User: The target is the large ribosomal subunit protein uL30 from Methanoculleus marisnigri, and the binder is a nanobody.

Target sequence: MYAVVQVRGVVKTNHEIKDTLKMLRLHHVNHCVLVPDTPAYLGMIRKVKDFVAYGEVDKDTLATLLRTRGRLTGDEKLTDEYVRAHTPYADIDEFAAALCDGEMSFRDLVEIKPVLRLHPPRKGYKTIKRTFQQGGALGYYGPQINDLLYKMR

Starting nanobody: QVQLQESGGGLVQAGDSLRLSCAASGRNFKLYIVGWFRQAPGKEREFVAASGRDNEIADSVKGRFTISRNNAKNTVYLQMNSLKPEDTAVYYCVAIRYANARDYEDPSDYAYWGQGTQVTVSS

The two are predicted to dock like this:
């Protein structure tokens, strides 16, 4: 399971990049989506690598984001009560674990918004002109994506 | 929406075992409580088992029947051991979303029903 965060705006970019971000449901800076680790999704991420940060999200970080940023289609907060009532899981912690393990897809629950609108990261992004490996904000973070996501809760 | 199809029914002798399968088609199978009802001739529909957050088994078959679930295959199984003539009935697979469930033992609680499979246990 990858988390993919839009780090840069797309105002003067080609249509292929805009179309790929749209297919990922990424329309704004600081929006985050969860995608499976498949060749198709990795191909989409590569096309937009200069506009996103991504990596393997863990269950504890995802649970934190769901509690702080999870929304239903009516813009009400996602709650443990909702999860218990609508899913086989007792709470958000179990639901997050199931998402990370691939037992559940974010799209299996039509009433949960599939995009997390995150807070800007505490102390800002590093430079948006370089990759994470180069000391910047872009591209593949591996498991260190969880440090960025936590700053965006 | 789900569609349910039972299989595995048939004629068996008392004391035999039989395994019923319920295959579901449609999306989001893992969001459904799936279970079994049975109806003997001239009798009302009777709860047998449900696979939800916890598995539930009717007292009349507890210890003989078990229910199991494979979400990867969209399938629920009813394992029926030590069958008795009184287990003879049409067995229906049933389903409802977690959000709509109130009483798993009430047949009116279930929105989706299979066509049923006949189980006959001869003495």

Which part of the target are we looking at?

Advisor: The site spans two stretches of the target, Arg84 to Ala90 and Glu103 to Val110, each part helix and part loop. Numbering runs sequentially along each chain, with no antibody scheme. Every structure and binding outcome here is computed, not measured. Each mutant is compared with the parent, the best design so far.

User: What do N28K and K30H do in CDR1?

Advisor: The modelled interaction gets much stronger, and this mutant becomes the parent. The starting nanobody has no reliable placement on the target. Now its Lys28 lies against target Asp108 in a salt bridge, while its His30 rests on target Glu103 and hydrogen-bonds to that residue's backbone. A positive charge beside an acid and a polar ring beside exposed backbone both make chemical sense, though the gain belongs to the pair.

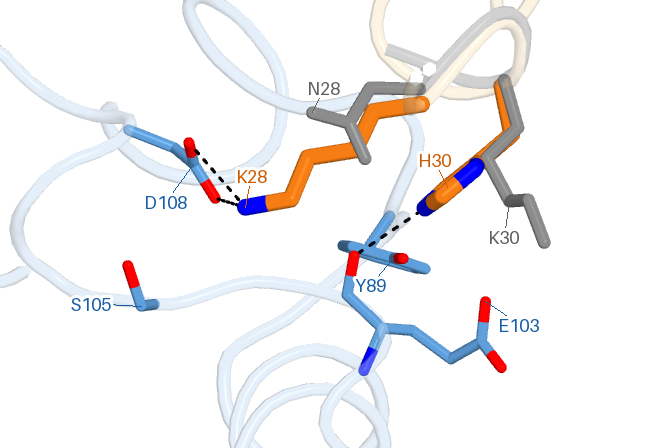
K30H and N28K near target Glu103 and Asp108, with the old binder overlaid on the new pose, old side chains gray, new ones orange and target residues blue. These views use one predicted model apiece and draw its polar contacts as dashes; the text goes by what most predictions agree on, which may be fewer bonds.

User: How about L31V with A99S?

Advisor: The modelled interaction is far weaker, so the parent stays. Its Leu31 in CDR1 nestles against target Pro88, Met104 and Asp108, and its Ala99 in CDR3 touches target Leu109. The mutant has no dependable pose. Valine may be too short to bridge the two stretches, or serine may be less suited to a greasy neighbour.

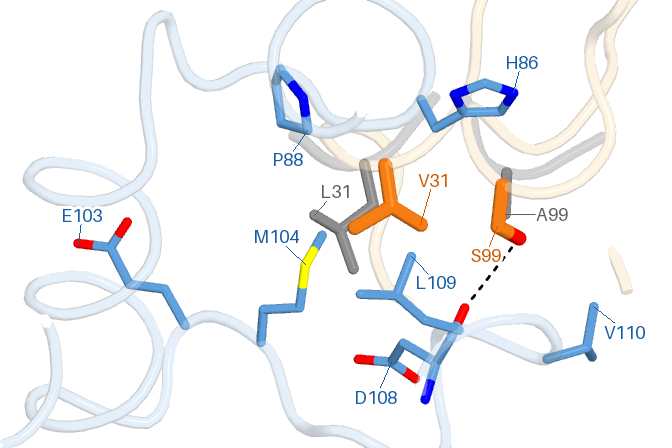
L31V and A99S with target Pro88, Met104, Asp108 and Leu109.

User: And R97I, Y98A and N100L, all in CDR3?

Advisor: They weaken the modelled interaction greatly and are dropped. The parent's Arg97 forms a salt bridge with target Asp108 and a hydrogen bond to its backbone, its Tyr98 lies on target Thr87 and Pro88, and its Asn100 grazes target Val110. The mutant finds no settled position. Losing the broad tyrosine ring is a plausible cause, but the mutations cannot be separated.

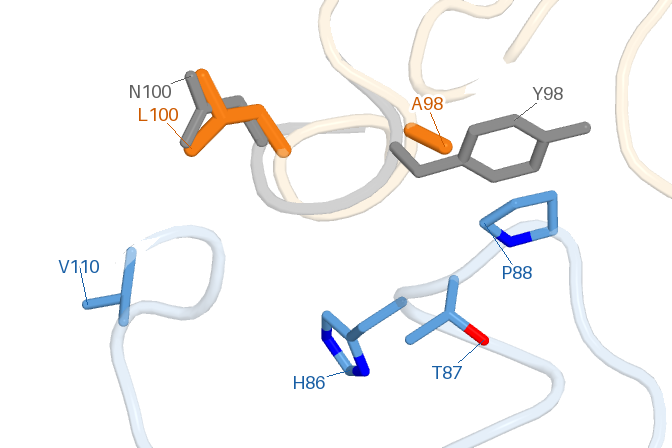
Y98A and N100L, overlaid on the parent's pose, beside target Thr87, Pro88 and Val110.

User: What happens with L31F and R97W?

Advisor: Again the modelled interaction is much weaker, and neither is kept. With no trustworthy pose, the contacts of binder Leu31 and Arg97 have no clear replacement. Phenylalanine may fit poorly where leucine meets target Pro88 and Met104, and tryptophan brings bulk but no charge to target Asp108.

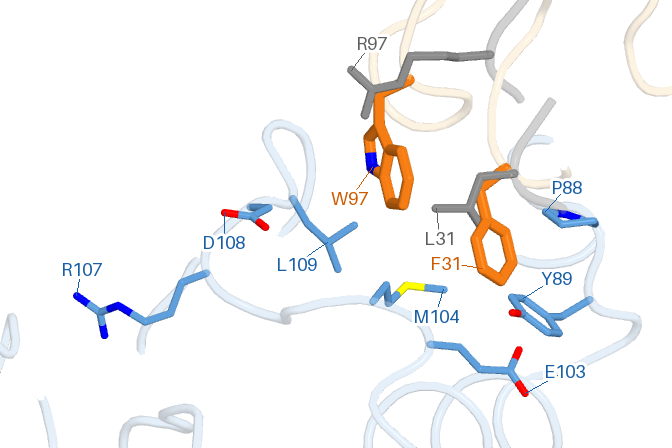
L31F and R97W with target Pro88, Met104 and Asp108.

User: What about Y98R and A99G?

Advisor: The parent stays, because the modelled interaction weakens sharply. This mutant cannot be placed with confidence either. Arginine puts a flexible, charged chain where the binder's ring covers target Thr87 and Pro88. Glycine removes the methyl group facing target Leu109 and may loosen the loop.

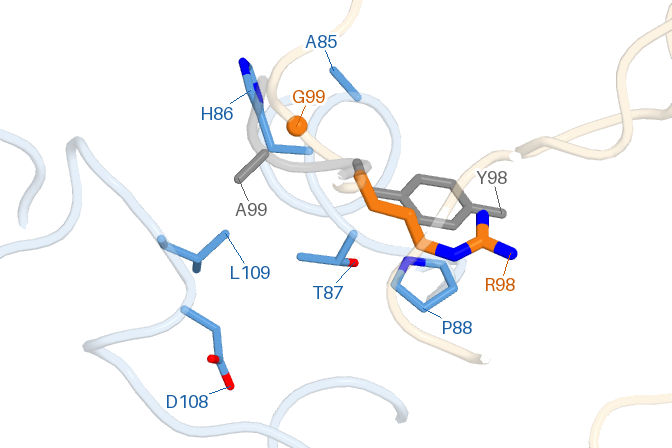
Y98R and A99G, overlaid on the parent's pose, near target Thr87, Pro88 and Leu109.

User: How does the mutant with Y104L and D109T in CDR3 fare?

Advisor: Its modelled interaction is stronger, and it becomes the parent. Neither binder position holds a lasting contact with the target, before or after. Elsewhere, binder Tyr98 now also reaches target His86. The mutations may subtly reshape CDR3, but their own contacts do not explain the gain.

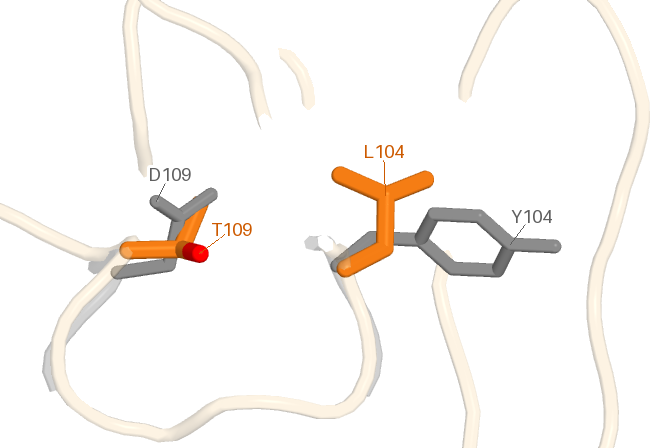
Y104L and D109T, with no target residue close enough to draw.

User: What do R53N in CDR2 and A99H do?

Advisor: They make the modelled interaction far weaker and are not carried forward. Binder Arg53 stretches across target Arg84, Pro88, Tyr89 and Ala90, despite the like charge of Arg84. Asparagine removes that charge but reaches only Arg84 and Pro88.

Binder Ala99, meanwhile, touches target Leu109 and makes a backbone-to-backbone hydrogen bond with target His86. Histidine trades these for a hydrogen bond to the backbone of target Asp108. The lost contacts probably outweigh the new one.

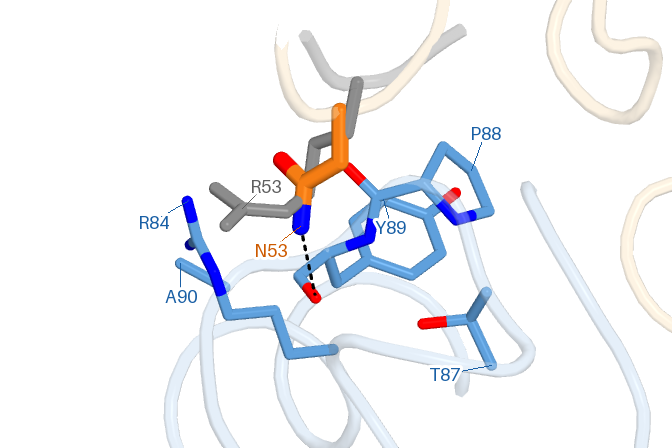
R53N with target Arg84, Pro88, Tyr89 and Ala90.

User: And R53E with N100D?

Advisor: A large weakening of the modelled interaction leaves the parent in place. Glutamate at binder position 53 could in principle attract target Arg84, yet no convincing pose emerges. Arginine's long reach may count for more than matching charges. Aspartate also puts a charge beside the nonpolar target Val110, so either mutation could be responsible.

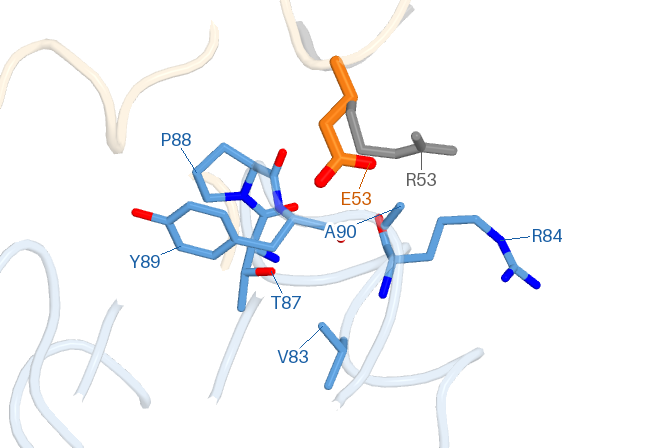
R53E, overlaid on the parent's pose, near target Arg84, Pro88 and Tyr89.

User: What comes of R53V, Y98M and N100W?

Advisor: The modelled interaction gets much weaker, and all three are discarded. The mutant has no reliable placement. Valine lacks the length of binder Arg53, methionine lacks the flat face that binder Tyr98 presents to target His86, Thr87 and Pro88, and tryptophan adds considerable bulk near target Val110. Nonpolar character alone seems insufficient.

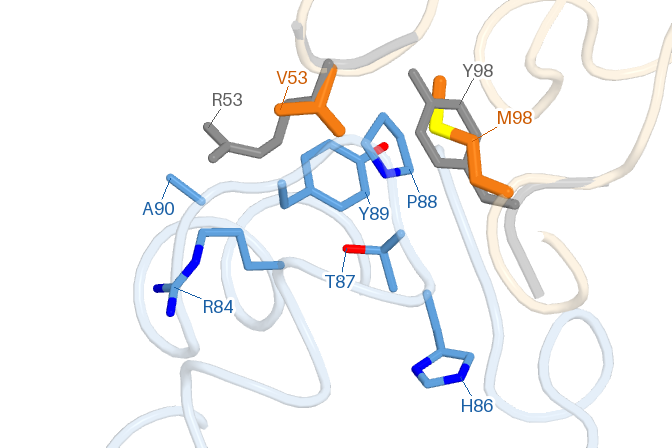
R53V and Y98M, overlaid on the parent's pose, with target Arg84, His86, Thr87 and Pro88.

User: How about H30K, restoring the original lysine, with G52A in CDR2?

Advisor: That pair greatly weakens the modelled interaction, so the parent stands. Binder Lys30 forms a salt bridge with target Glu103 in place of histidine's hydrogen bond to the backbone. Binder Arg97 also gains a hydrogen bond to the backbone of target Asp108, and binder position 52 makes no persistent contact in either form.

These contacts do not readily explain the loss. Histidine's bond may be worth more than an exposed salt bridge, or alanine may strain a loop shaped around glycine.

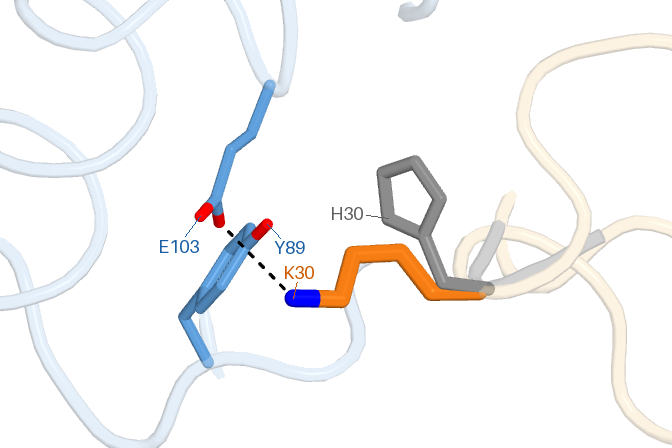
H30K beside target Tyr89 and Glu103.

User: What do Y98N and N100V give?

Advisor: A far weaker modelled interaction, and no change of parent. The pose becomes uncertain. Asparagine is probably too small to cover target His86, Thr87 and Pro88 as binder Tyr98 does. Valine could suit target Val110, but any benefit is invisible in this pairing.

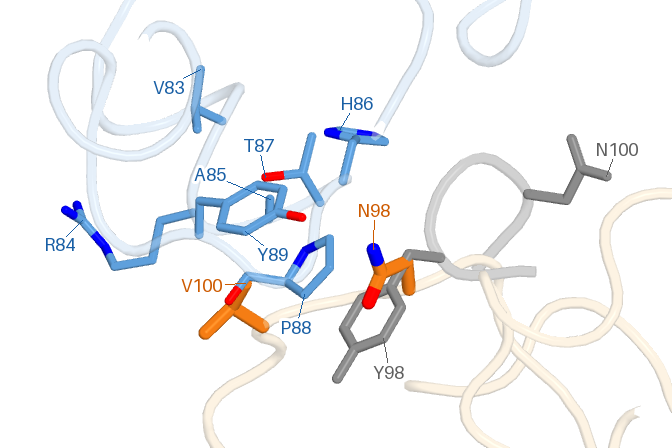
Y98N and N100V with target His86, Thr87 and Pro88.

User: And K28H with H30F?

Advisor: The modelled interaction falls off steeply, and both are dropped. No dependable pose remains. Histidine is shorter than binder Lys28 and mostly neutral, making it a poor salt-bridge partner for target Asp108. Phenylalanine keeps a ring at binder position 30, but its side chain cannot hydrogen-bond to the backbone of target Glu103.

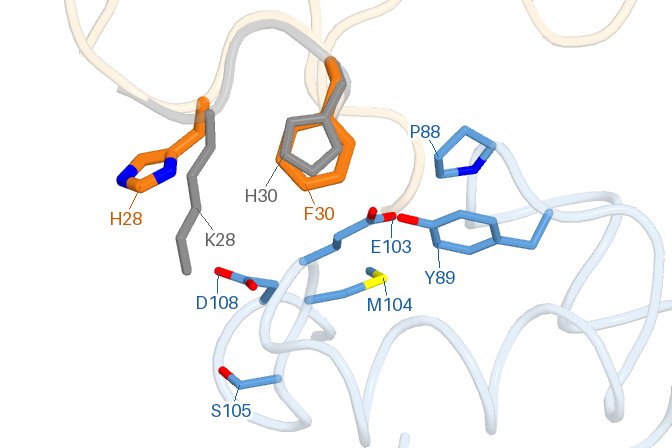
H30F and K28H, overlaid on the parent's pose, near target Glu103 and Asp108.

User: What about H30R, R53S and R97N?

Advisor: Together they leave the modelled interaction much weaker, so none is kept. The mutant has no settled position. On the binder, arginine replaces the compact ring beside target Glu103, serine gives up the reach toward target Tyr89 and Ala90, and asparagine removes a charge facing target Asp108. Their shares of the loss are unknown.

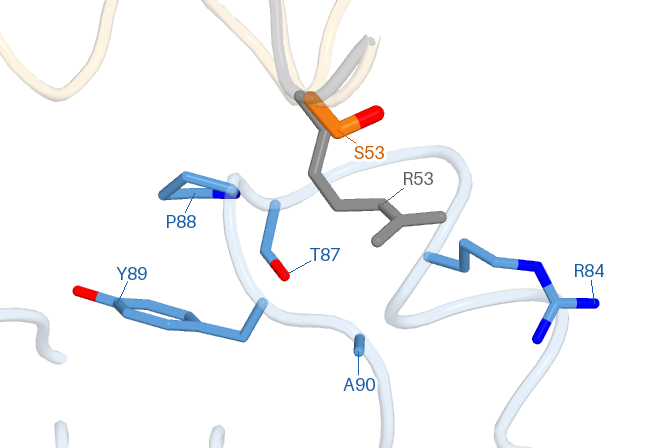
R53S, overlaid on the parent's pose, with target Arg84, Tyr89 and Ala90.

User: How does H30R do alongside L31A and A99L?

Advisor: The parent holds, as the modelled interaction is far weaker and the pose unreliable. Besides losing binder His30, this mutant strips away most of the side chain touching target Pro88 and Met104. Leucine at binder position 99 may also crowd a spot where the backbone approaches target His86.

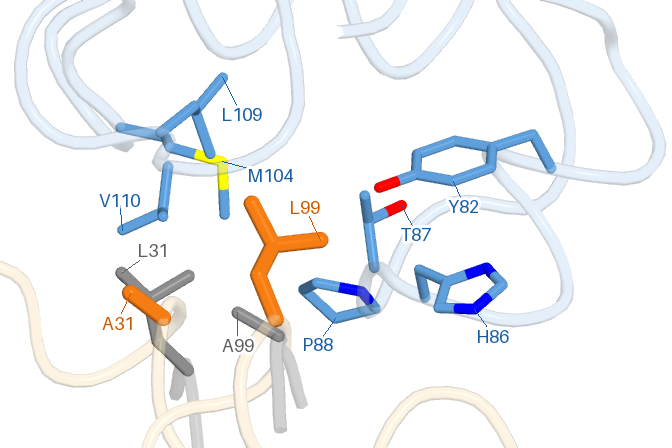
A99L and L31A with target His86, Pro88, Met104 and Leu109.

User: What is the effect of D54E, R97K and N100Y?

Advisor: The modelled interaction gets stronger, and this mutant is the new parent. Binder Tyr100 rests against target Val110, which asparagine only brushes. Binder Lys97 loses arginine's salt bridge to target Asp108 and keeps no regular contact, so that bridge appears dispensable here. Binder position 54, in CDR2, has no steady partner either way.

The tyrosine's added contact is the likeliest explanation, although it is not tested alone. The earlier losses with other residues at position 100 all involve further mutations.

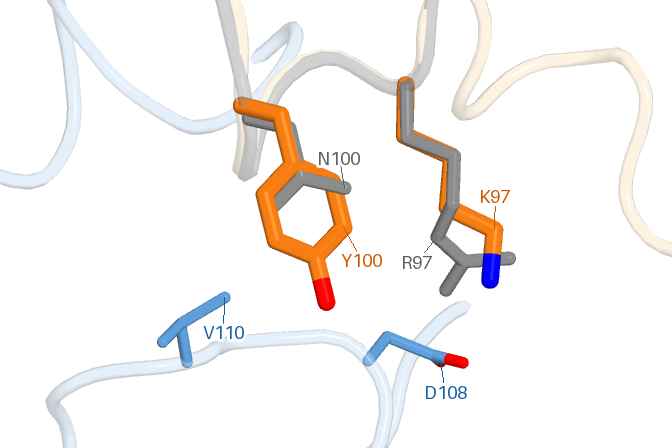
N100Y and R97K with target Asp108 and Val110.

User: What about N55D in CDR2 and I96V in CDR3?

Advisor: The modelled interaction is about the same, and the parent is retained. Neither binder position consistently touches the target, before or after. A hydrogen bond between the backbone of binder Ala99 and target His86 disappears, at no evident cost.

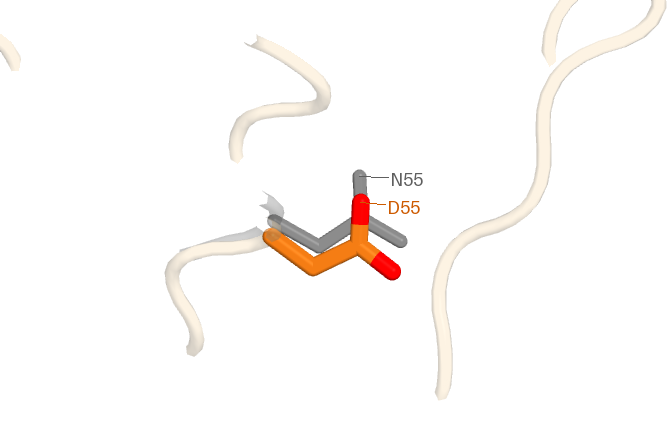
N55D, with no target residue near enough to show.

User: And E56I in CDR2 with E105R in CDR3?

Advisor: They leave the modelled interaction essentially unchanged and are not adopted. Both glutamates and their replacements lack lasting contacts with the target, which probably explains why such different chemistry matters so little.

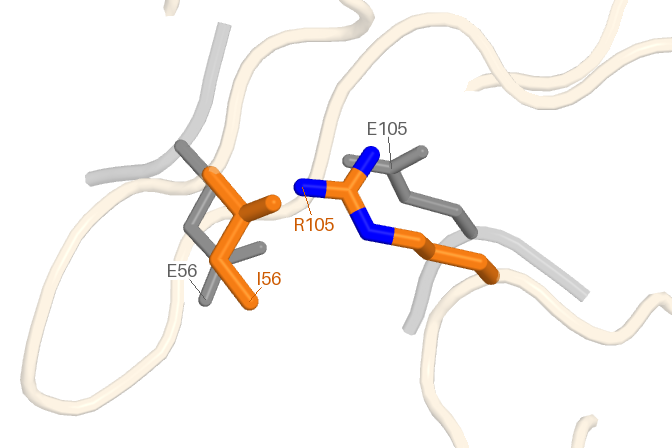
E56I and E105R, with no target residue within drawing range.

User: What if I96V is paired with E105R?

Advisor: The modelled interaction holds level, so the parent stays. Neither position gains a contact. The same hydrogen bond from binder Ala99 to target His86 is lost, which points to the shared I96V as a small influence on the loop.

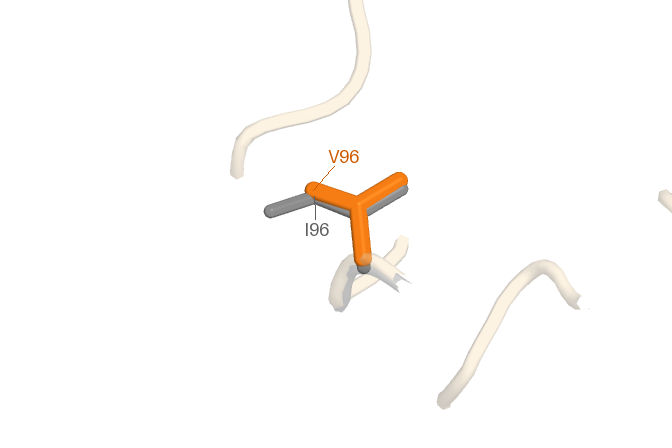
I96V, with no target residue close enough to appear.

User: Which design is best overall?

Advisor: The one carrying N28K, K30H, D54E, R97K, N100Y, Y104L and D109T. Its modelled interaction is far stronger than the starting nanobody's, though the predicted interface is only moderately confident.

Its sequence is: QVQLQESGGGLVQAGDSLRLSCAASGRKFHLYIVGWFRQAPGKEREFVAASGRENEIADSVKGRFTISRNNAKNTVYLQMNSLKPEDTAVYYCVAIKYAYARDLEDPSTYAYWGQGTQVTVSS

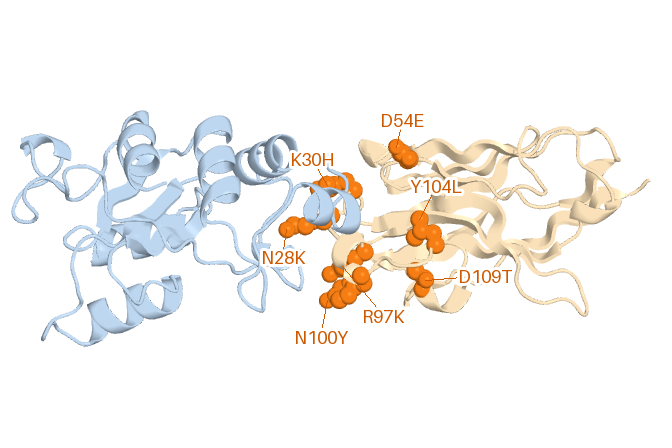
The whole final complex, with the target pale blue, the binder pale orange and side chains that differ from the start as orange spheres.

User: So what does this target want from a binder?

Advisor: The predictions favor a mix of polar anchors and close-fitting side chains. In CDR1, that means a positive Lys28 for target Asp108, a hydrogen-bonding His30 for the backbone of target Glu103, and a medium-sized, nonpolar Leu31 against target Pro88 and Met104. In CDR2, they favor the long Arg53 across target Arg84, Pro88 and Tyr89, despite the like charge.

In CDR3, they favor an aromatic Tyr98 over target His86, Thr87 and Pro88, a small Ala99 that touches target Leu109 and bonds through its backbone to target His86, and Tyr100 against target Val110. Binder position 97 can do without its salt bridge, at least as lysine, and positions 55, 56, 96 and 105 tolerate the changes tried.

Since mutations always come in groups, each preference is an inference. With that caveat, the predictions argue against resizing binder Leu31 or Ala99, shortening Arg53, removing the ring of Tyr98, or giving up Lys28 or His30, even when the replacement offers a seemingly better charge match.